# Binder design against a YopX domain protein from Clostridium botulinum

Target sequence: MRKIKFRAWDKIDEKIREVTLIDFEYKKVKLLNDYTDESYLRNFEEVILLEYTGLKDVNNKEFYEGDILHIEIKDKKIKNKIIASSNEVVEHKGYKFGVVWGGHRDFIGLDGFYNTTFKVIGNVYEDSKLLQEG

Starting minibinder: MKEVYYPLSDFDSEEGRKFLKKLLEMAKTSSVEEIKKYAREFLKKHGIEDYPPENENNEIFLRFPD

In silico complex, binder last:
């Protein structure tokens, strides 16, 4: 079973931060600035909570809701032949993490990809230009 | 005033994940009293007890209205 954990997009500082507390009484999130080792508070409306998918990319990097993946589907028989690729943002719909994929733009769970590599290349808040669609 | 914290790991079940997701939505639309009632019902149903925060590892904590 995957561990539940979160990062947050801090809308004020415009940074991805580690989350240490979610406070439903005062409707605040405590964030950690890992450069200063200082914790601080934000109102719920000042952050976007980003859930860990429980998965790691090709470089063993853990990735989160809101991350941008470079996705490459490989040929079953021809080694290293890429038959499809795209940059897509990780979304959480229902109880699945997935991406909108293909020409019809259907939501596909990450567990529905075969012969596929995922590589984290950024996140939608800092790197939206990486989502270049034809 | 007593501060009560719950490690996020107490909610690592399918039911816990549904609870947390709904609670995050309620934080946007609902009063503290509604959140209190919903959280109290879940905690009681699942026998979840609070822990002193000084004894926890690098965990994310939750606080509910009481």
């Amino acid at each position: 079973m995957r561990k539940i954990k979160f990062r947050a997009w801090d809308k004020i500082d415009e940074k991805i931060r580690e989350v240490t507390l979610i406070d439903f009484e005062y409707k605040k999130v405590k964030l950690l600035n890992d450069y200063t080792d200082e914790s601080y508070l934000r109102n719920f409306e000042e952050v976007i909570l980003l859930e860990y998918t429980g998965l790691k990319d090709v470089n063993n990097k853990e990735f989160y809701e809101g991350d941008i993946l470079h996705i490459e589907i490989k040929d079953k028989k021809i080694k290293n032949k890429i038959i499809a690729s795209s940059n897509e943002v990780v979304e959480h719909k229902g109880y699945k993490f997935g991406v909108v994929w293909g020409g019809h733009r259907d939501f596909i769970g990450l567990d529905g990809f075969y012969n596929t590599t995922f590589k984290v290349i950024g996140n939608v808040y800092e790197d939206s230009k990486l989502l270049q669609e034809g | 005033m007593k501060e009560v914290y719950y490690p996020l790991s107490d909610f690592d079940s399918e039911e816990g994940r549904k609870f947390l997701k709904k609670l995050l939505e309620m934080a946007k639309t609902s009063s503290v009293e509604e959140i209190k009632k919903y959280a109290r019902e879940f905690l009681k149903k699942h026998g979840i007890e609070d822990y002193p925060p000084e004894n926890e590892n690098n965990e994310i904590f939750l606080r509910f209205p009481d």

The site on this YopX domain-containing protein spans its N-terminal residues, the strand from Thr20 to Asp23 and the following loop, with Phe44 and Tyr95 nearby. The binder lays its second helix across target Ile4, Phe6 and Phe24, while its C-terminal strand pairs with the target's strand. All structures and binding effects here are computer predictions, not measurements.

Each candidate carries replacements in the binder and is compared with the parent, the best design up to that point.

## The second helix and the target's N-terminus

Leu20Tyr replaces a leucine that rests against target Ile4, Phe6 and Phe24. Predicted affinity is lower, and the parent stays. The tyrosine forms a hydrogen bond with target Glu51 but loses Phe24, and binder Asp12 no longer bonds to the backbone of target Ile4. The larger, more polar ring probably fits this nonpolar patch less well.

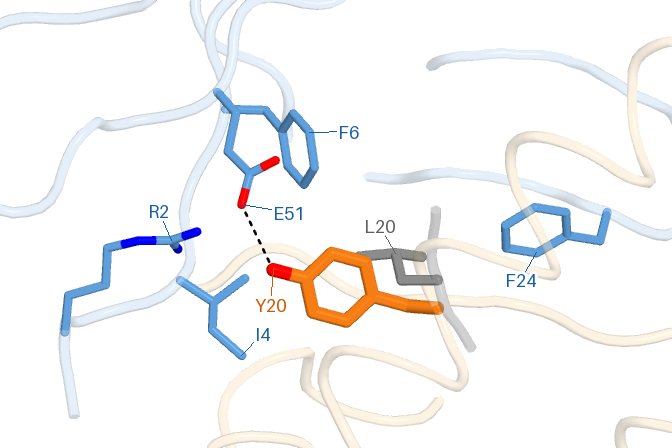
Leu20Tyr beside target Ile4, Phe6, Phe24 and Glu51, with the old side chain gray, the new one orange and target residues blue. Throughout, dashed lines are the polar contacts of just the one model drawn; the text goes by what most predictions agree on, which may be fewer bonds.

In Met1Gln + Arg17His, the methionine has no steady target contact, while the arginine lies on target Arg2 and Ile4 and bonds to the Arg2 backbone. This candidate ranks better and becomes the parent. Gln1 also stays clear of the target. His17 keeps a hydrogen bond to Arg2 and extends its packing to target Met1. Removing a positive charge beside Arg2 plausibly relieves repulsion, though neither replacement is tested alone.

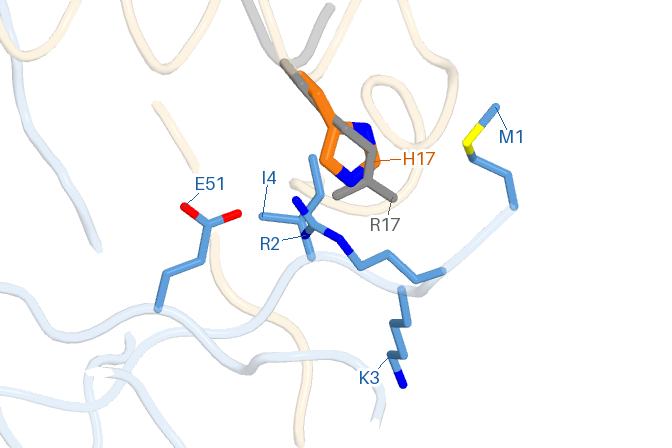
Arg17His with target Met1, Arg2, Lys3, Ile4 and Glu51.

## The paired strand and flanking contacts

Lys21His + Phe64Tyr changes a lysine that touches target Tyr95 and bonds to the Gly94 backbone, along with a phenylalanine that sits on target Phe24. It scores far below the parent and is dropped. His21 bonds to target Glu51 instead, and Tyr64 has no steady contact. Both positions give up their original partners, so either could be responsible.

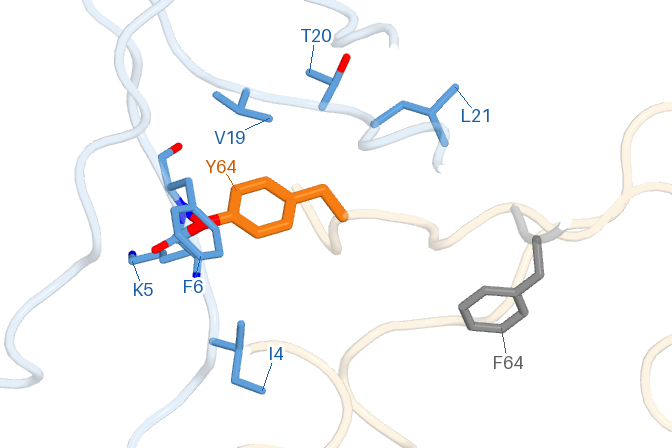
Phe64Tyr, with the parent overlaid on the candidate's pose, and target Ile4, Lys5, Phe6 and Val19 to Leu21.

Phe61Met + Leu62Val falls within the binder's strand, where Phe61 makes backbone hydrogen bonds with target Thr20 and Ile22, and Leu62 leans on Ile22. Predicted affinity is essentially unchanged, so the parent is retained. Met61 preserves the pairing, which needs no particular side-chain atoms, and Val62 supplies nonpolar contact with target Ile22 and Phe24.

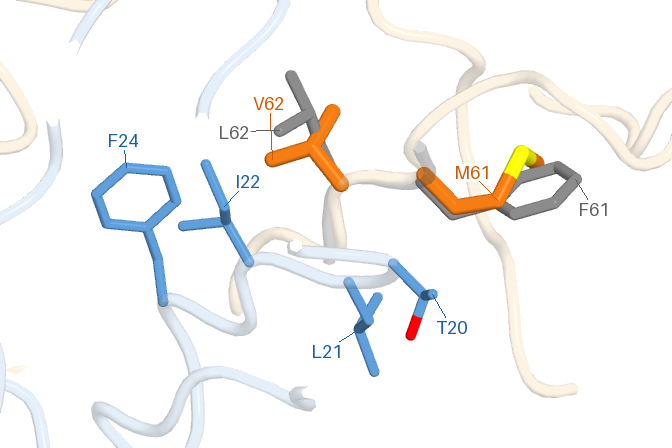
Phe61Met + Leu62Val along target Thr20, Leu21, Ile22 and Phe24.

Leu62Asn puts a polar amide in place of the leucine against target Ile22. The replacement is computed to be strongly unfavorable and is not kept. Asn62 touches target Phe24 but leaves Ile22, and binder Ala27 loses its own contact with Phe24. An amide is costly to bury without hydrogen-bond partners, which may explain the result in these nonpolar surroundings.

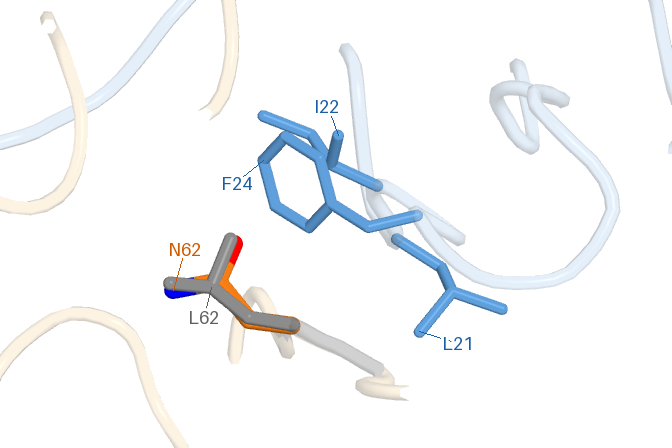
Leu62Asn near target Leu21, Ile22 and Phe24.

Lys21Met + Pro65Asp alters the lysine at target Gly94 and Tyr95 and a proline resting on target Phe24 and Glu25. The candidate ranks worse and is set aside. Met21 contacts target Phe6 and Tyr95 without the Gly94 bond, while Asp65 brings a negative charge close to Glu25. Despite new contacts elsewhere, binder Phe61 loses its bond to target Thr20, and binder Leu62 leaves target Ile22. Repulsion and looser strand pairing may both contribute.

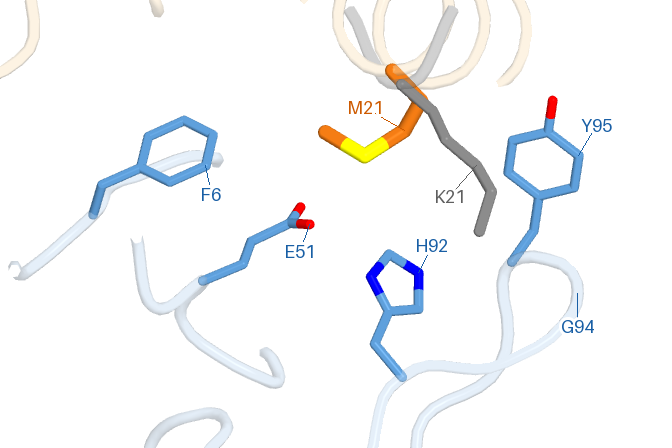
Lys21Met among target Phe6, Glu51, His92, Gly94 and Tyr95.

Just before the strand, Ile60Thr replaces a side chain touching target Lys5, Phe6 and Val19. Predicted affinity is higher, and this becomes the parent. Thr60 lies against target Val19 and Thr20 and bonds to the Val19 backbone. Threonine keeps a branched shape while adding a hydroxyl, which seems to secure the start of the pairing. The gain comes even though binder His17 loses a hydrogen bond to target Arg2.

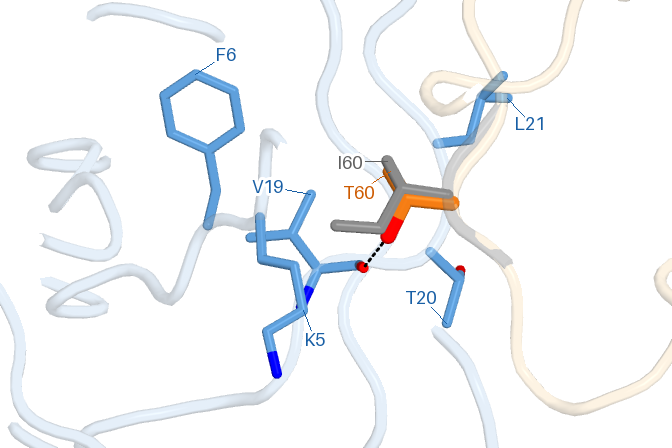
Ile60Thr with target Lys5, Phe6, Val19, Thr20 and Leu21.

## The nonpolar patch around target Phe24

Leu23Ile + Ala27Val changes two helix residues that touch target Phe24. The alanine also meets target Phe44, and its backbone bonds to target Lys27. The candidate scores above the parent and takes its place. Ile23 stays on Phe24, while Val27 retains the alanine's contacts and adds packing against Lys27. Valine probably fills spare room, although the isoleucine may share the credit.

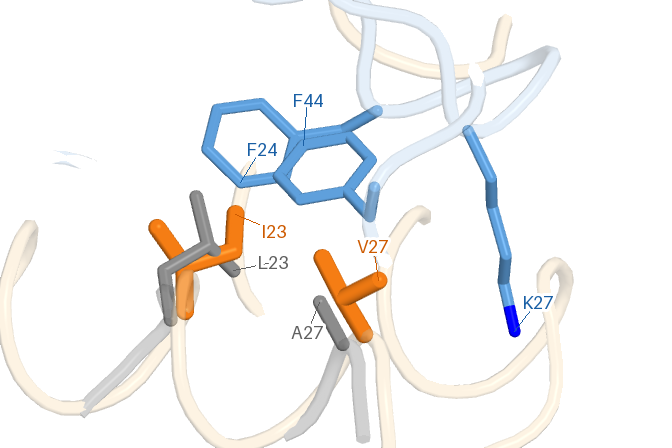
Leu23Ile + Ala27Val against target Phe24, Lys27 and Phe44.

Leu62Tyr introduces an aromatic ring where leucine meets target Ile22. It ranks much worse, leaving the parent in place. Tyr62 touches target Ile22 and Phe24, and binder Leu20 regains contact with target Phe6, so the contacts alone do not explain the drop. Taken with the valine and asparagine, it suggests that position 62 prefers a modest aliphatic side chain.

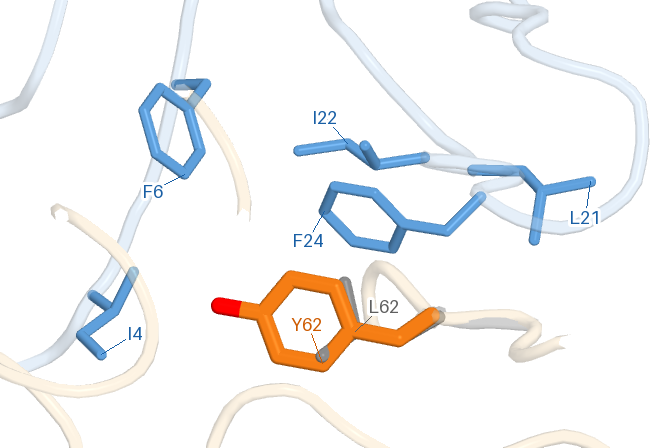
Leu62Tyr with target Ile4, Phe6, Leu21, Ile22 and Phe24.

## The rim of the site and the binder's tail

In Glu14Arg + Arg63Ile, the glutamate touches target Met1. The arginine pairs through its backbone with target Ile22 and Phe24, lies on Asp23 and Tyr26, and forms a salt bridge with Glu25. The candidate scores level with the parent and is not adopted. Arg14 still touches Met1. Ile63 keeps the backbone bonds and contacts target Leu21 and Asp23. The salt bridge therefore looks dispensable, perhaps because new packing or Arg14 compensates.

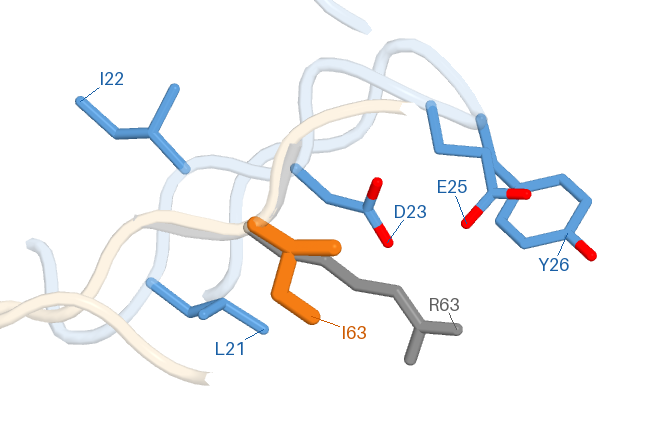
Arg63Ile beside target Leu21, Ile22, Asp23, Glu25 and Tyr26.

Glu14Gln + Lys21Gln substitutes neutral amides for the glutamate on target Met1 and the lysine at target Gly94 and Tyr95. Predicted affinity holds steady, and the parent stands. Gln14 remains on Met1, and Gln21 keeps the Gly94 bond without touching Tyr95. Hydrogen bonding may matter more than charge at position 21, since the histidine and methionine candidates both lack this bond, though each carries another replacement.

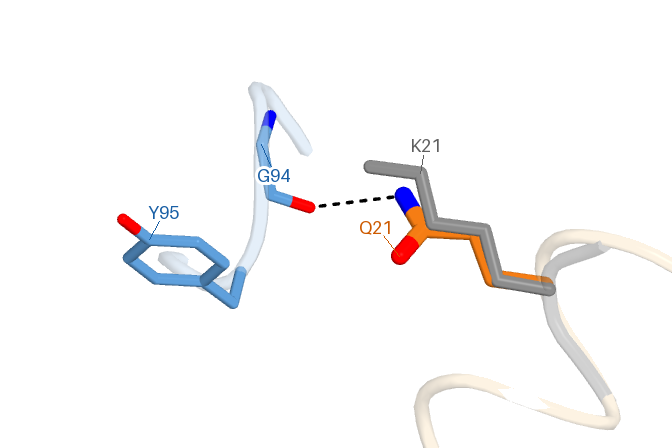
Lys21Gln next to target Gly94 and Tyr95.

Ser13Ala + Val27Ile involves a serine that only grazes target Met1 and the valine set against target Phe24, Lys27 and Phe44. Predicted affinity is much lower, and the pair is discarded. Both new residues keep the same partners, and binder Arg63 adds packing on target Glu25, so the contacts offer no clear cause. Isoleucine may overfill the space at position 27, or losing the serine may unsettle the binder's loop.

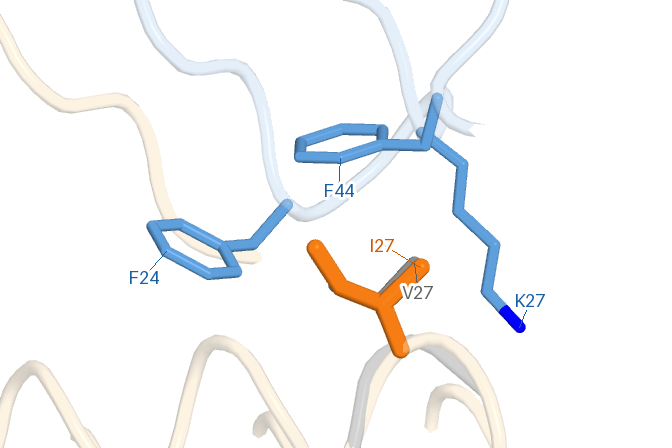
Val27Ile against target Phe24, Lys27 and Phe44.

Ser13Met + Pro65His changes the same serine near target Met1 and the proline on target Phe24 and Glu25. It scores below the parent and is not carried forward. Met13 remains marginal. His65 leaves Phe24, contacts target Glu25 and Tyr26, and bonds to Glu25 through its backbone. Binder Lys36 gains a salt bridge to Glu25, but binder Ser30, Leu62 and Arg63 lose their respective links to target Lys27, Ile22 and Phe24. The tail seems to shift at the expense of the strand pairing.

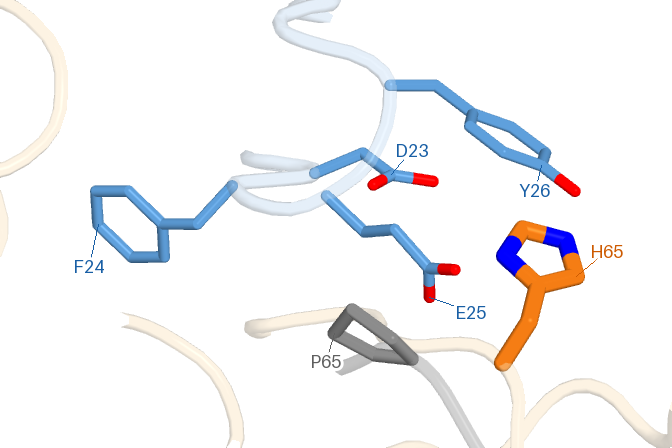
Pro65His with target Asp23, Phe24, Glu25 and Tyr26.

Phe64Val + Pro65Lys replaces adjacent residues that both rest on target Phe24, the proline also touching Glu25. The combination is computed to be highly unfavorable, so the parent continues. Val64 hardly reaches Phe24, Lys65 touches only Glu25, and binder Arg63 loses its salt bridge. New contacts, including binder Ile35 on Phe24, do not make up the difference. Loss of the tail's cover over that ring is a likely cause.

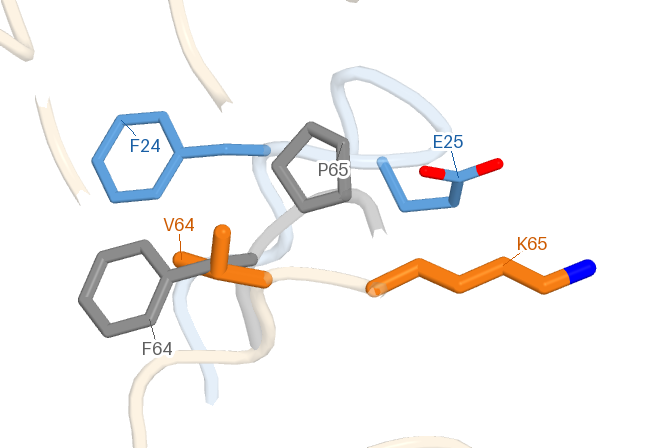
Phe64Val + Pro65Lys beside target Phe24 and Glu25.

## The first helix and the strand

Asp12Glu lengthens a residue that touches target Lys3 and bonds to the Ile4 backbone. It ranks about even with the parent and is not taken up. Glu12 preserves both interactions and adds packing on Ile4. Either carboxylate apparently reaches the same backbone partner.

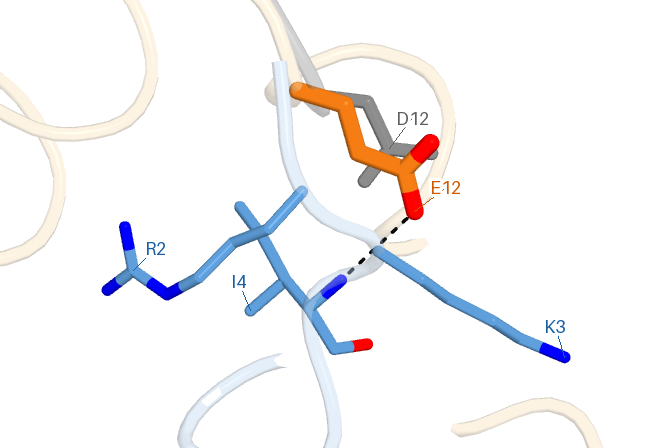
Asp12Glu with target Arg2, Lys3 and Ile4.

Leu8Trp + Arg63Trp replaces the leucine on target Ile4 and Phe6 and the strand arginine beside target Asp23, Glu25 and Tyr26. This candidate ranks far worse and is dropped. Its placement on the target is too uncertain to assign contacts. One or both bulky rings may obstruct the fit, but their effects cannot be separated.

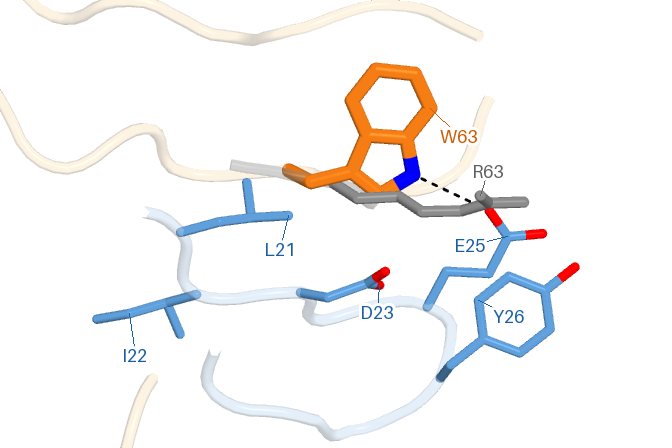
Arg63Trp with target Leu21, Ile22, Asp23, Glu25 and Tyr26.

Phe61Tyr adds a hydroxyl to the residue whose backbone pairs with target Thr20 and Ile22. The replacement is computed to be neutral, and the parent is kept. Tyr61 makes the same bonds, suggesting, as methionine does, that this position contributes mainly through its backbone.

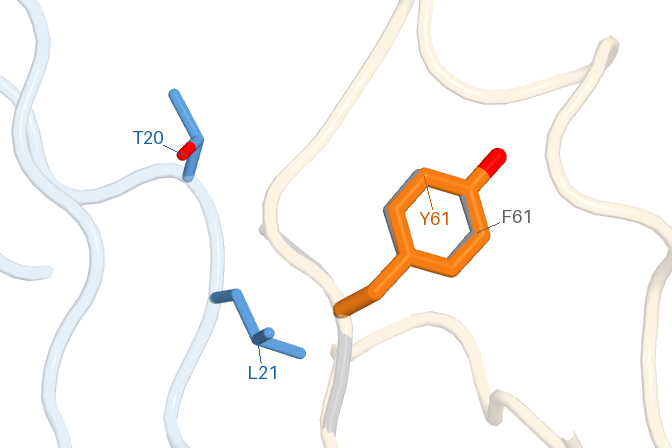
Phe61Tyr alongside target Thr20 and Leu21.

## The resulting design

The best design overall carries Met1Gln + Arg17His + Leu23Ile + Ala27Val + Ile60Thr. Its predicted affinity is much higher than that of the starting binder, and its interface is modelled with confidence.

Final sequence: QKEVYYPLSDFDSEEGHKFLKKILEMVKTSSVEEIKKYAREFLKKHGIEDYPPENENNETFLRFPD

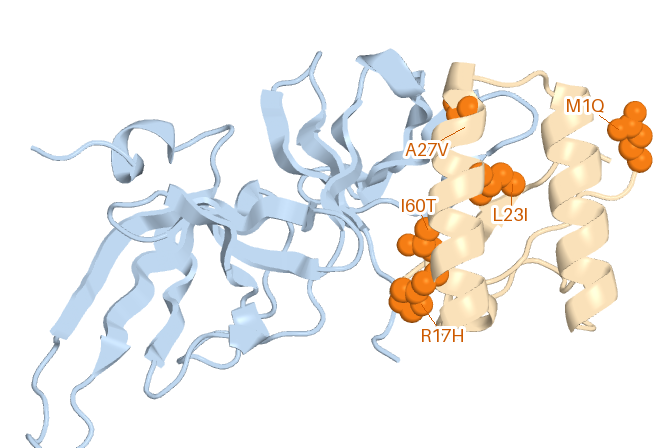
The final complex, with the target pale blue, the binder pale orange and side chains that differ from the start as orange spheres.

## What the target wants from a binder

The predictions favor nonpolar side chains of well-matched size. Binder Leu8, Leu20 and Leu24 cover the patch formed by target Ile4 and Phe6, while binder Ile23, Leu24, Val27, Phe64 and Pro65 surround target Phe24. Binder position 62 suits leucine or probably valine against target Ile22.

They also favor intact backbone pairing through binder positions 61 and 63, where some side-chain variety is tolerated. Useful polar residues appear to be those that reach the target's backbone: threonine at 60 for Val19, aspartate or glutamate at 12 for Ile4, and lysine or glutamine at 21 for Gly94. Beside target Arg2, histidine at 17 looks preferable to arginine.

The clearest choices to avoid are tyrosine at binder position 20 and asparagine or tyrosine at 62. Evidence from paired replacements also argues against isoleucine at 27, tryptophans at both 8 and 63, and giving up Phe64 or Pro65.